Designing a minibinder against a Terrabacter STAS domain

The target is a STAS domain-containing protein from Terrabacter, possibly just one domain of it.

Target sequence: MDAHISRGDGVVTVSLAGEIDTYTASEVRQTFDTLSVRADDEVVVDLGEVTFLDSTGIGAILSLHRRVTAAGGRLQLNCSGITLQLMRLMGIDQVIDVVPIAR

Starting binder, 73 residues: PSIPELKRMVDEAYNEKDLERLIATFRQSLPEWAFGKGVTEEDRDRYLDLHVEAAAKLLDLQKQQAEEAARNN

Predicted starting complex, target first:
């Protein structure tokens, strides 16, 4: 599992790659913990290179959403393929802005 | 429904219609169990686990059915 963070002009992008499961979810949470979220920040989690996502990874994303919202920011998920299908089926797009991307 | 009831429903659901109904239930309650006050972290994890399991079962079932239909054999 690989993670890359970039920040500019009130947008923080976290790009994740590989498998997110019980074995790697702690790395994902640690990556999210490094984020300094301010009011009106947009946090983008890019899942386009994620090949597998289970409940532990989704739990990390939901926990991040709670923290970002509490700080006054907002979270966007960039999803494709099976991750997009899963987010839509679960209705996560009803509570987090889910944006389909081509990957 | 209680968490043990939801677990039984997920374990017993094997067809598309039952899974779709179950997932609709999870979707309707999602804002409450994921972000509601008074929900413990343990219960959020358990609800999420079951929700993902039901969704994964449905996606896998739909994929298997599509692959069988496409084979034409």
């Amino acid at each position: 599992m690989d993670a890359h963070i970039s920040r500019g002009d009130g947008v923080v992008t976290v790009s994740l790659a590989g498998e997110i499961d019980t074995y790697t979810a702690s790395e994902v949470r640690q990556t999210f913990d490094t984020l300094s979220v301010r009011a009106d920040d947009e946090v983008v989690v890019d899942l386009g290179e994620v090949t597998f996502l289970d409940s532990t990874g989704i739990g990390a994303i939901l926990s991040l959403h709670r923290r970002v919202t509490a700080a006054g920011g907002r979270l966007q998920l960039n999803c494709s393929g099976i991750t997009l299908q899963l987010m839509r089926l679960m209705g996560i797009d009803q509570v987090i802005d889910v944006v389909p991307i081509a990957r | 429904p209680s968490i043990p009831e939801l677990k039984r429903m997920v374990d017993e659901a094997y067809n598309e219609k039952d899974l779709e109904r179950l997932i609709a239930t999870f979707r309707q309650s999602l804002p409450e169990w994921a972000f509601g006050k008074g929900v413990t972290e343990e219960d959020r994890d358990r609800y999420l686990d079951l929700h993902v399991e039901a969704a994964a079962k449905l996606l896998d079932l739909q994929k298997q059915q599509a692959e069988e239909a496409a084979r034409n054999n």

The site is mostly helical. Target I58, L62, L86, L89, M90, I92 and V95 offer hydrophobic surface, alongside polar S55, H65 and R66. The binder meets it with its second and third helices.

All structures and binding outcomes here are computed, and none has been measured. Each design makes replacements in the baseline, the best binder so far, which is initially the starting sequence.

Q: Binder I23 rests on target L89, E41 forms a salt bridge with target R66, and D49 hydrogen-bonds to target S55. What does I23V/E41P/D49I do?

A: Predicted binding is essentially unchanged, and the baseline stays. V23 still reaches target L89. Both polar interactions disappear, suggesting that neither is essential in this pose.

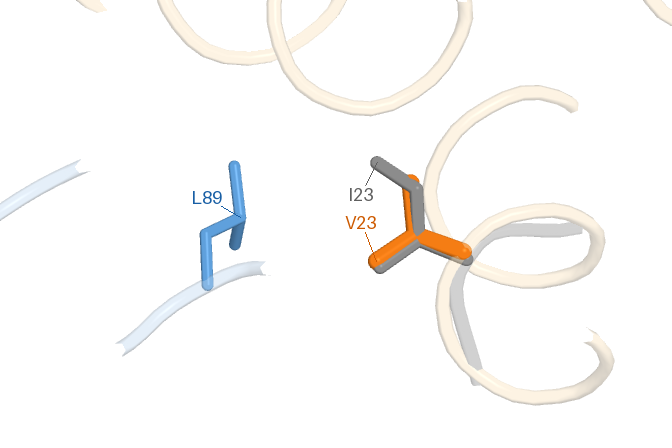
I23V beside target L89, with the old side chain gray, the new one orange and target residues blue. In every panel, a dashed line is a polar contact in that particular model; only those that persist from model to model count as bonds in the text.

Q: Binder L30 lies against target G91 and I92, and L48 against target S55, I58 and L62. How does L30D/L48K fare?

A: It scores far below the baseline, and the binder cannot be placed reliably. The likely cause is the cost of burying charges against hydrophobic surface.

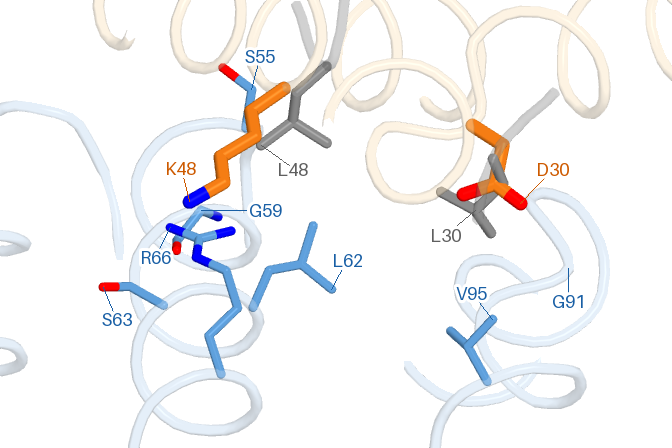
L30D/L48K laid onto the earlier design's pose, near target S55, L62, G91 and V95.

Q: Binder R27 touches target M90 and G91, L48 covers target S55, I58 and L62, and D49 bonds to target S55. What about R27S/L48W/D49E?

A: Predicted binding is reduced. S27 hydrogen-bonds to the target M90 backbone, W48 spreads over target I58, G59, L62 and M90, and E49 only grazes target S55. The bulky ring may not make up for lost arginine packing.

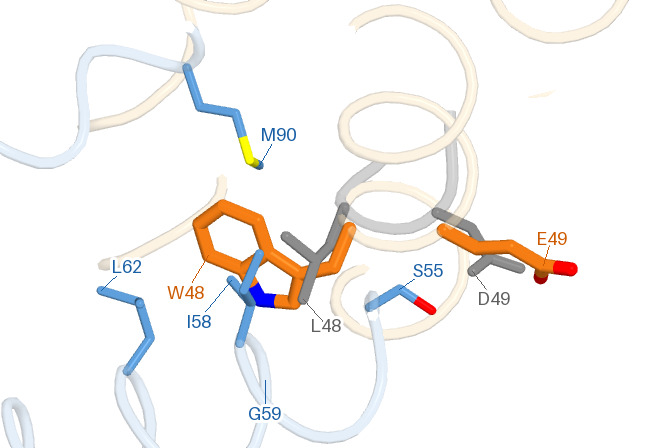
L48W/D49E with target S55, I58, G59, L62 and M90.

Q: Binder I23 meets target L89, L30 meets target G91 and I92, and H51 both packs against target M90 and hydrogen-bonds to its backbone. What follows from I23V/L30I/H51Y?

A: The design comes out behind in the prediction. V23 and Y51 preserve their contacts, but I30 only skims the target. Isoleucine branches nearer the backbone than leucine and may fit less well here.

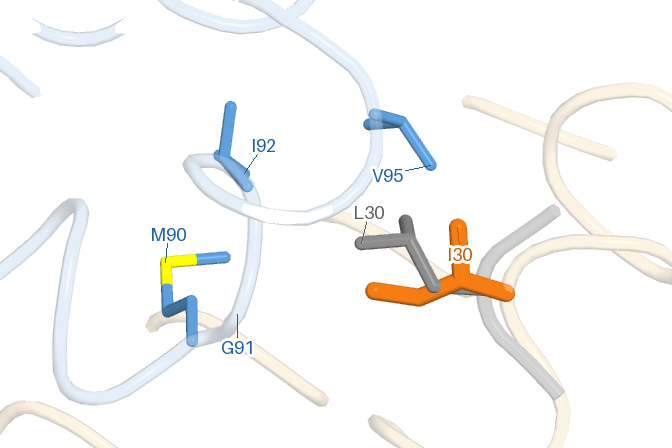
L30I with target M90, G91, I92 and V95.

Q: Binder A34 makes a backbone hydrogen bond to target R66, while H51 engages target M90. How does A34W/H51W compare?

A: It is predicted to weaken binding. Both hydrogen bonds survive, W34 adds packing on target G59, L62 and R66, and W51 reaches target I92. However, binder L30 loses target I92 and F35 loses target H65, so the large rings may displace useful contacts.

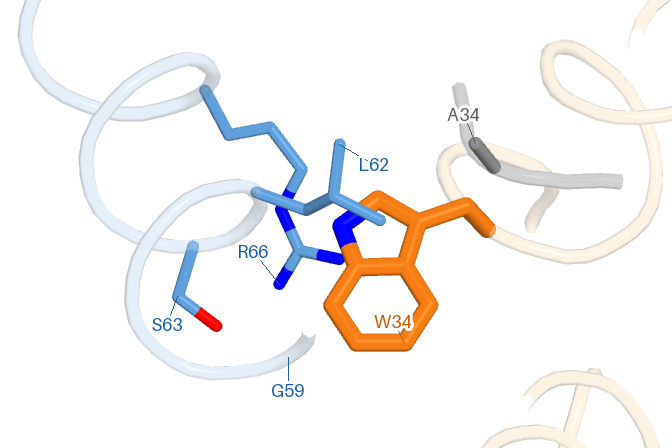
A34W with target G59, L62, S63 and R66.

Q: Binder L30 contacts target G91 and I92, and A55 sits against target L89. What does L30V/A55D do?

A: Predicted binding is sharply reduced. The shorter V30 retains only target G91, and D55 puts a charge against target L89, which binder I23 no longer touches. Either replacement could spoil the hydrophobic fit.

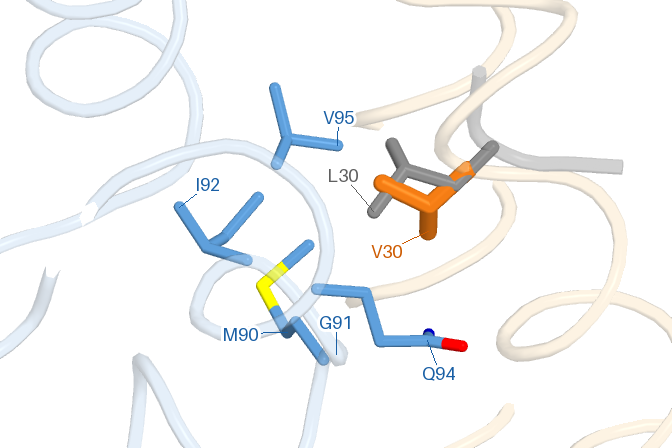
L30V with target M90, G91, I92, Q94 and V95.

Q: Binder R27 and H51 approach target M90 from different helices, H51 bonding to its backbone. What happens with R27L/H51L?

A: It is predicted to be very harmful, and no dependable pose emerges. Leucine side chains cannot hydrogen-bond, so the target backbone here may lack a polar partner.

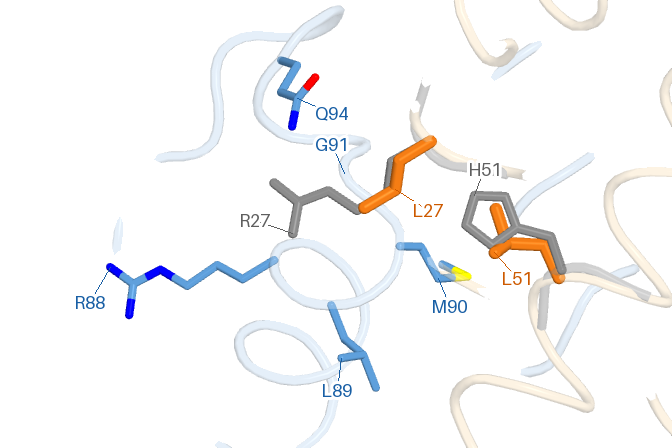
R27L/H51L with target R88, L89, M90, G91 and Q94.

Q: Binder R27 touches target M90 and G91, A34 bonds to target R66, and F35 lies on target H65, R66 and V95. How does R27K/A34F/F35M fare?

A: It is predicted to be harmless, but is not carried forward. K27 preserves arginine's packing, F34 finds target L62, and M35 makes only faint contact. Gains and losses may cancel.

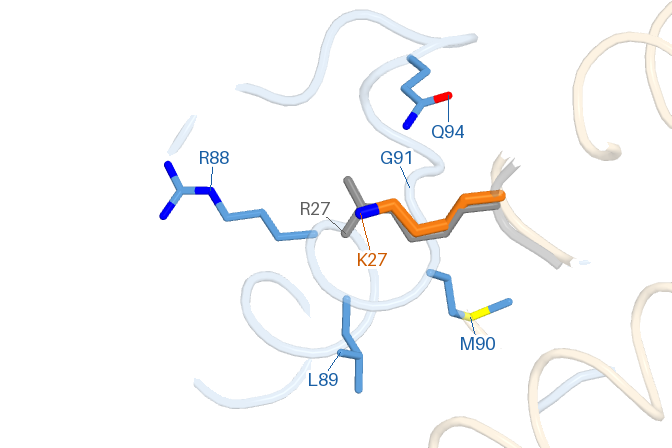
R27K with target R88, L89, M90, G91 and Q94.

Q: Binder A34 and R44 contact target R66, the latter bringing like charges together, and L59 covers target L86 and L89. What about A34P/R44E/L59D?

A: It scores below the baseline, and the pose shifts. E44 forms no lasting contact despite its complementary charge. D59 hydrogen-bonds to target Q85 but leaves target L86. Lost hydrophobic packing, or proline straining the second helix, could be responsible.

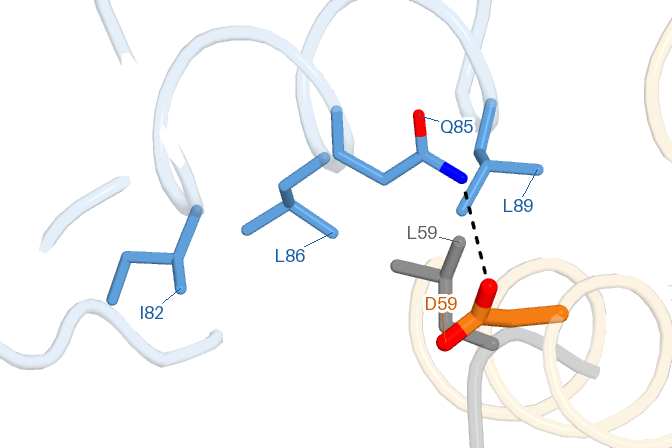
L59D with target I82, Q85, L86 and L89.

Q: On the binder's third helix, H51 engages target M90, L58 touches target L89, and Q65 has no stable partner. What does H51V/L58V/Q65R do?

A: It is predicted to be harmful. Both valines keep their packing partners and R65 stays unengaged, but the hydrogen bond to target M90 is gone. Designs with Y51 or W51 keep that bond and also fall behind, so histidine's shape may matter too.

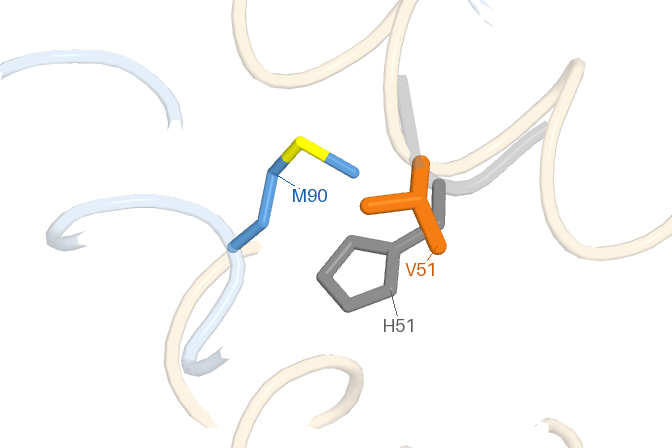
H51V beside target M90.

Q: Binder P31, in the second helix, rests on target V95, and L58 on target L89. How does P31F/L58I compare?

A: It is predicted to strengthen binding and becomes the baseline. The pose shifts: binder I58 and F26 meet target M90, L30 gains target L62, and W33 gains target H65. F31 hardly reaches target V95, so the benefit may come from reseating the helices. Neither replacement can be credited alone.

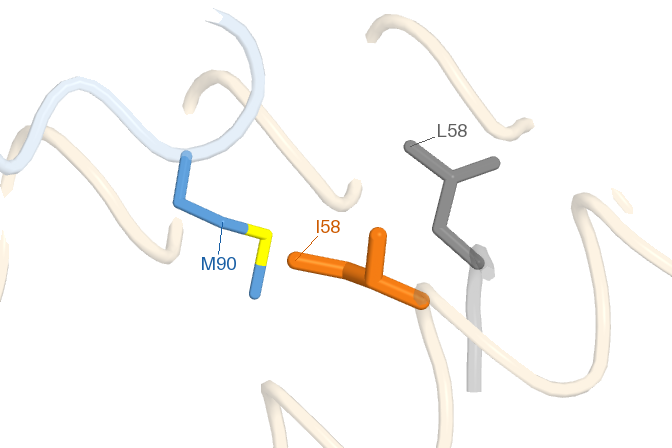
L58I beside target M90, with the old binder laid onto the new pose.

Q: Binder K17, in a loop, and E32, in the second helix, have no lasting target contacts, while R44 lies against target R66. What follows from K17G/E32K/R44Q?

A: Predicted binding is greatly improved, and all three replacements join the baseline. Q44 still touches target R66, which now makes a salt bridge and a backbone hydrogen bond with binder E41. Removing a nearby positive charge plausibly favors this pairing, though G17 and K32, still off the interface, could contribute indirectly.

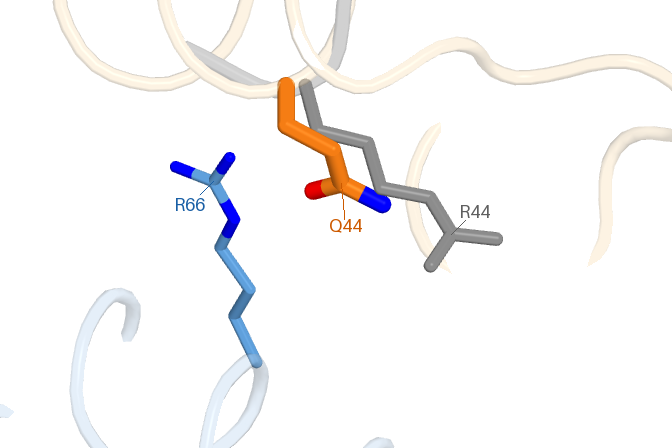
R44Q beside target R66.

Q: Binder W33 covers target L62 and H65, E41 pairs with target R66, and binder I58 touches target M90. How does W33F/E41D/I58L fare?

A: It comes out far behind in the prediction. F33 moves to target R66, which D41 scarcely reaches, while L58 keeps target M90. The smaller ring and shorter acid probably cannot span the same gaps.

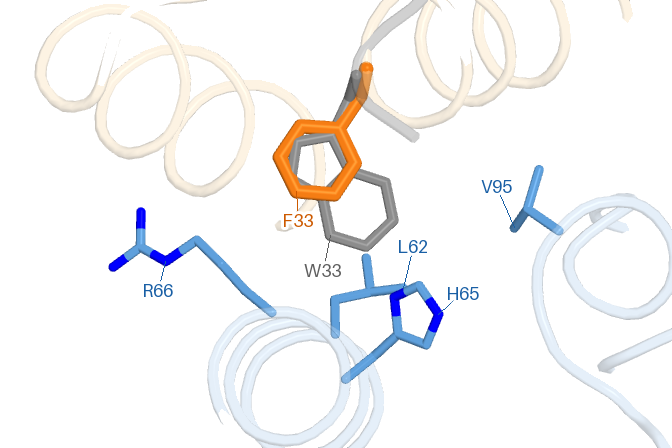
W33F with target L62, H65, R66 and V95.

Q: Binder F26 lies on target M90, F31 grazes target V95, and Q44 meets target R66. What does F26L/F31L/Q44V do?

A: It scores far below the baseline. With no reliable pose, contacts cannot explain why, although the aromatic rings may help support the binder's own helix arrangement.

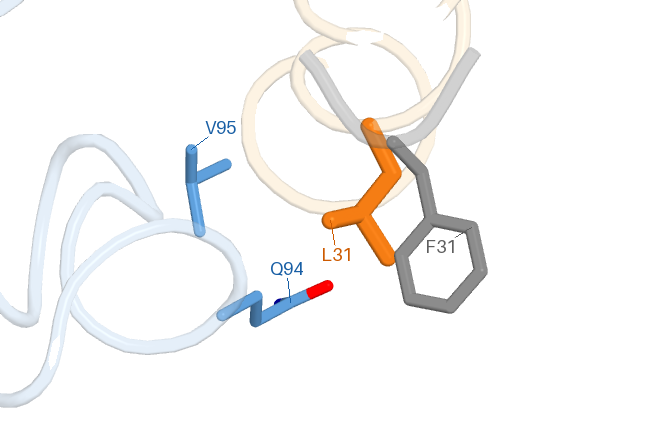
F31L with target Q94 and V95.

Q: Binder R27 hydrogen-bonds to the backbone of target R88 and L89, A34 touches target V95, and E41 pairs with target R66. What about R27K/A34G/E41R?

A: It is predicted to weaken binding greatly. K27 keeps its packing but loses the hydrogen bonds, G34 nearly leaves target V95, and R41 sits close to target R66. Charge repulsion is a likely contributor.

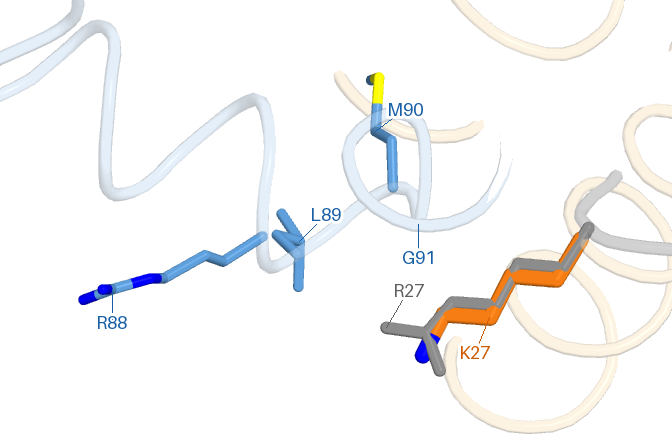
R27K with target R88, L89, M90 and G91.

Q: Binder A34, Q44 and I58 touch target V95, R66 and M90, respectively. How does A34I/Q44R/I58L compare?

A: Predicted binding is much reduced. I34 loses contact, L58 switches to target L89, and binder E41 loses its backbone hydrogen bond with target R66. Restoring positive R44 beside that arginine may be part of the cost.

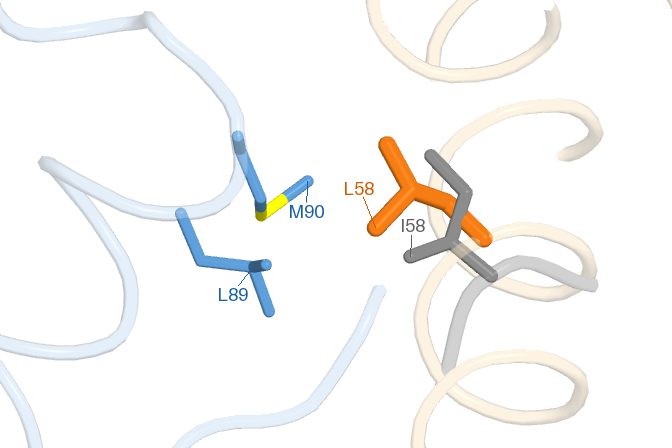
I58L with target L89 and M90.

Q: Binder E41 pairs with target R66, A55 faces target S55 and I58, and L59 touches target D54 and M90. What happens with E41N/A55V/L59F?

A: It scores below the baseline. V55 adds target M90, and F59 spreads across target D54, S55, I58 and L86, but neutral N41 only brushes target R66. The lost salt bridge may outweigh the added packing.

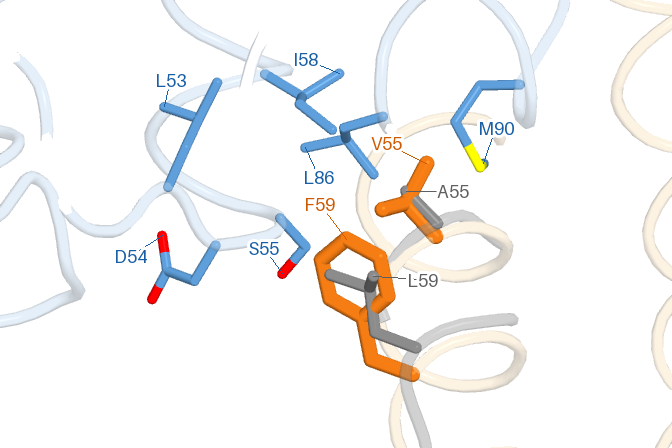
A55V/L59F with target D54, S55, I58, L86 and M90.

The best design overall is K17G/P31F/E32K/R44Q/L58I, which comes out far ahead of the start in the prediction and has a confidently modelled interface.

Final sequence: PSIPELKRMVDEAYNEGDLERLIATFRQSLFKWAFGKGVTEEDQDRYLDLHVEAAAKILDLQKQQAEEAARNN

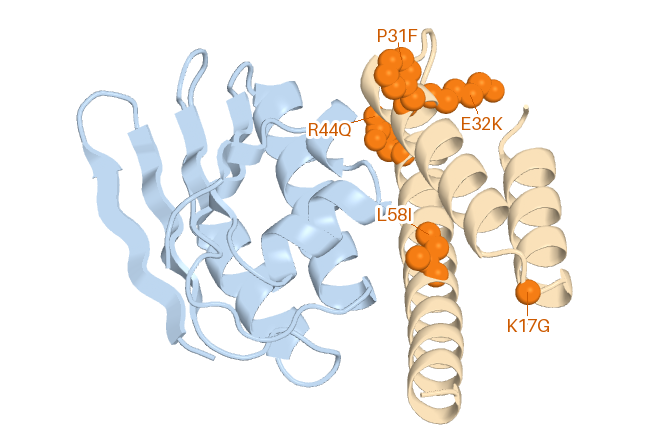
The final complex, with the target pale blue, the binder pale orange and side chains that differ from the start as orange spheres.

Because replacements come in groups, lessons about single positions are inferences. The predictions favor a closely fitted hydrophobic face: binder F26, I58 and L59 around target M90, I23 on target L89, L30 on target L62 and I92, and W33 on target L62 and H65. They also favor keeping binder F31 and H51, with small A34 beside target V95 and A55 beside target S55 and I58.

Among polar contacts, the predictions favor binder R27 bonding to the backbone of target R88 and L89, and acidic E41 and D45 with neutral Q44 around target R66. They disfavor charges at binder positions 30, 48, 55 and 59, valine or isoleucine at 30, and, in the final pose, a shorter side chain at 41 or a positive charge facing target R66.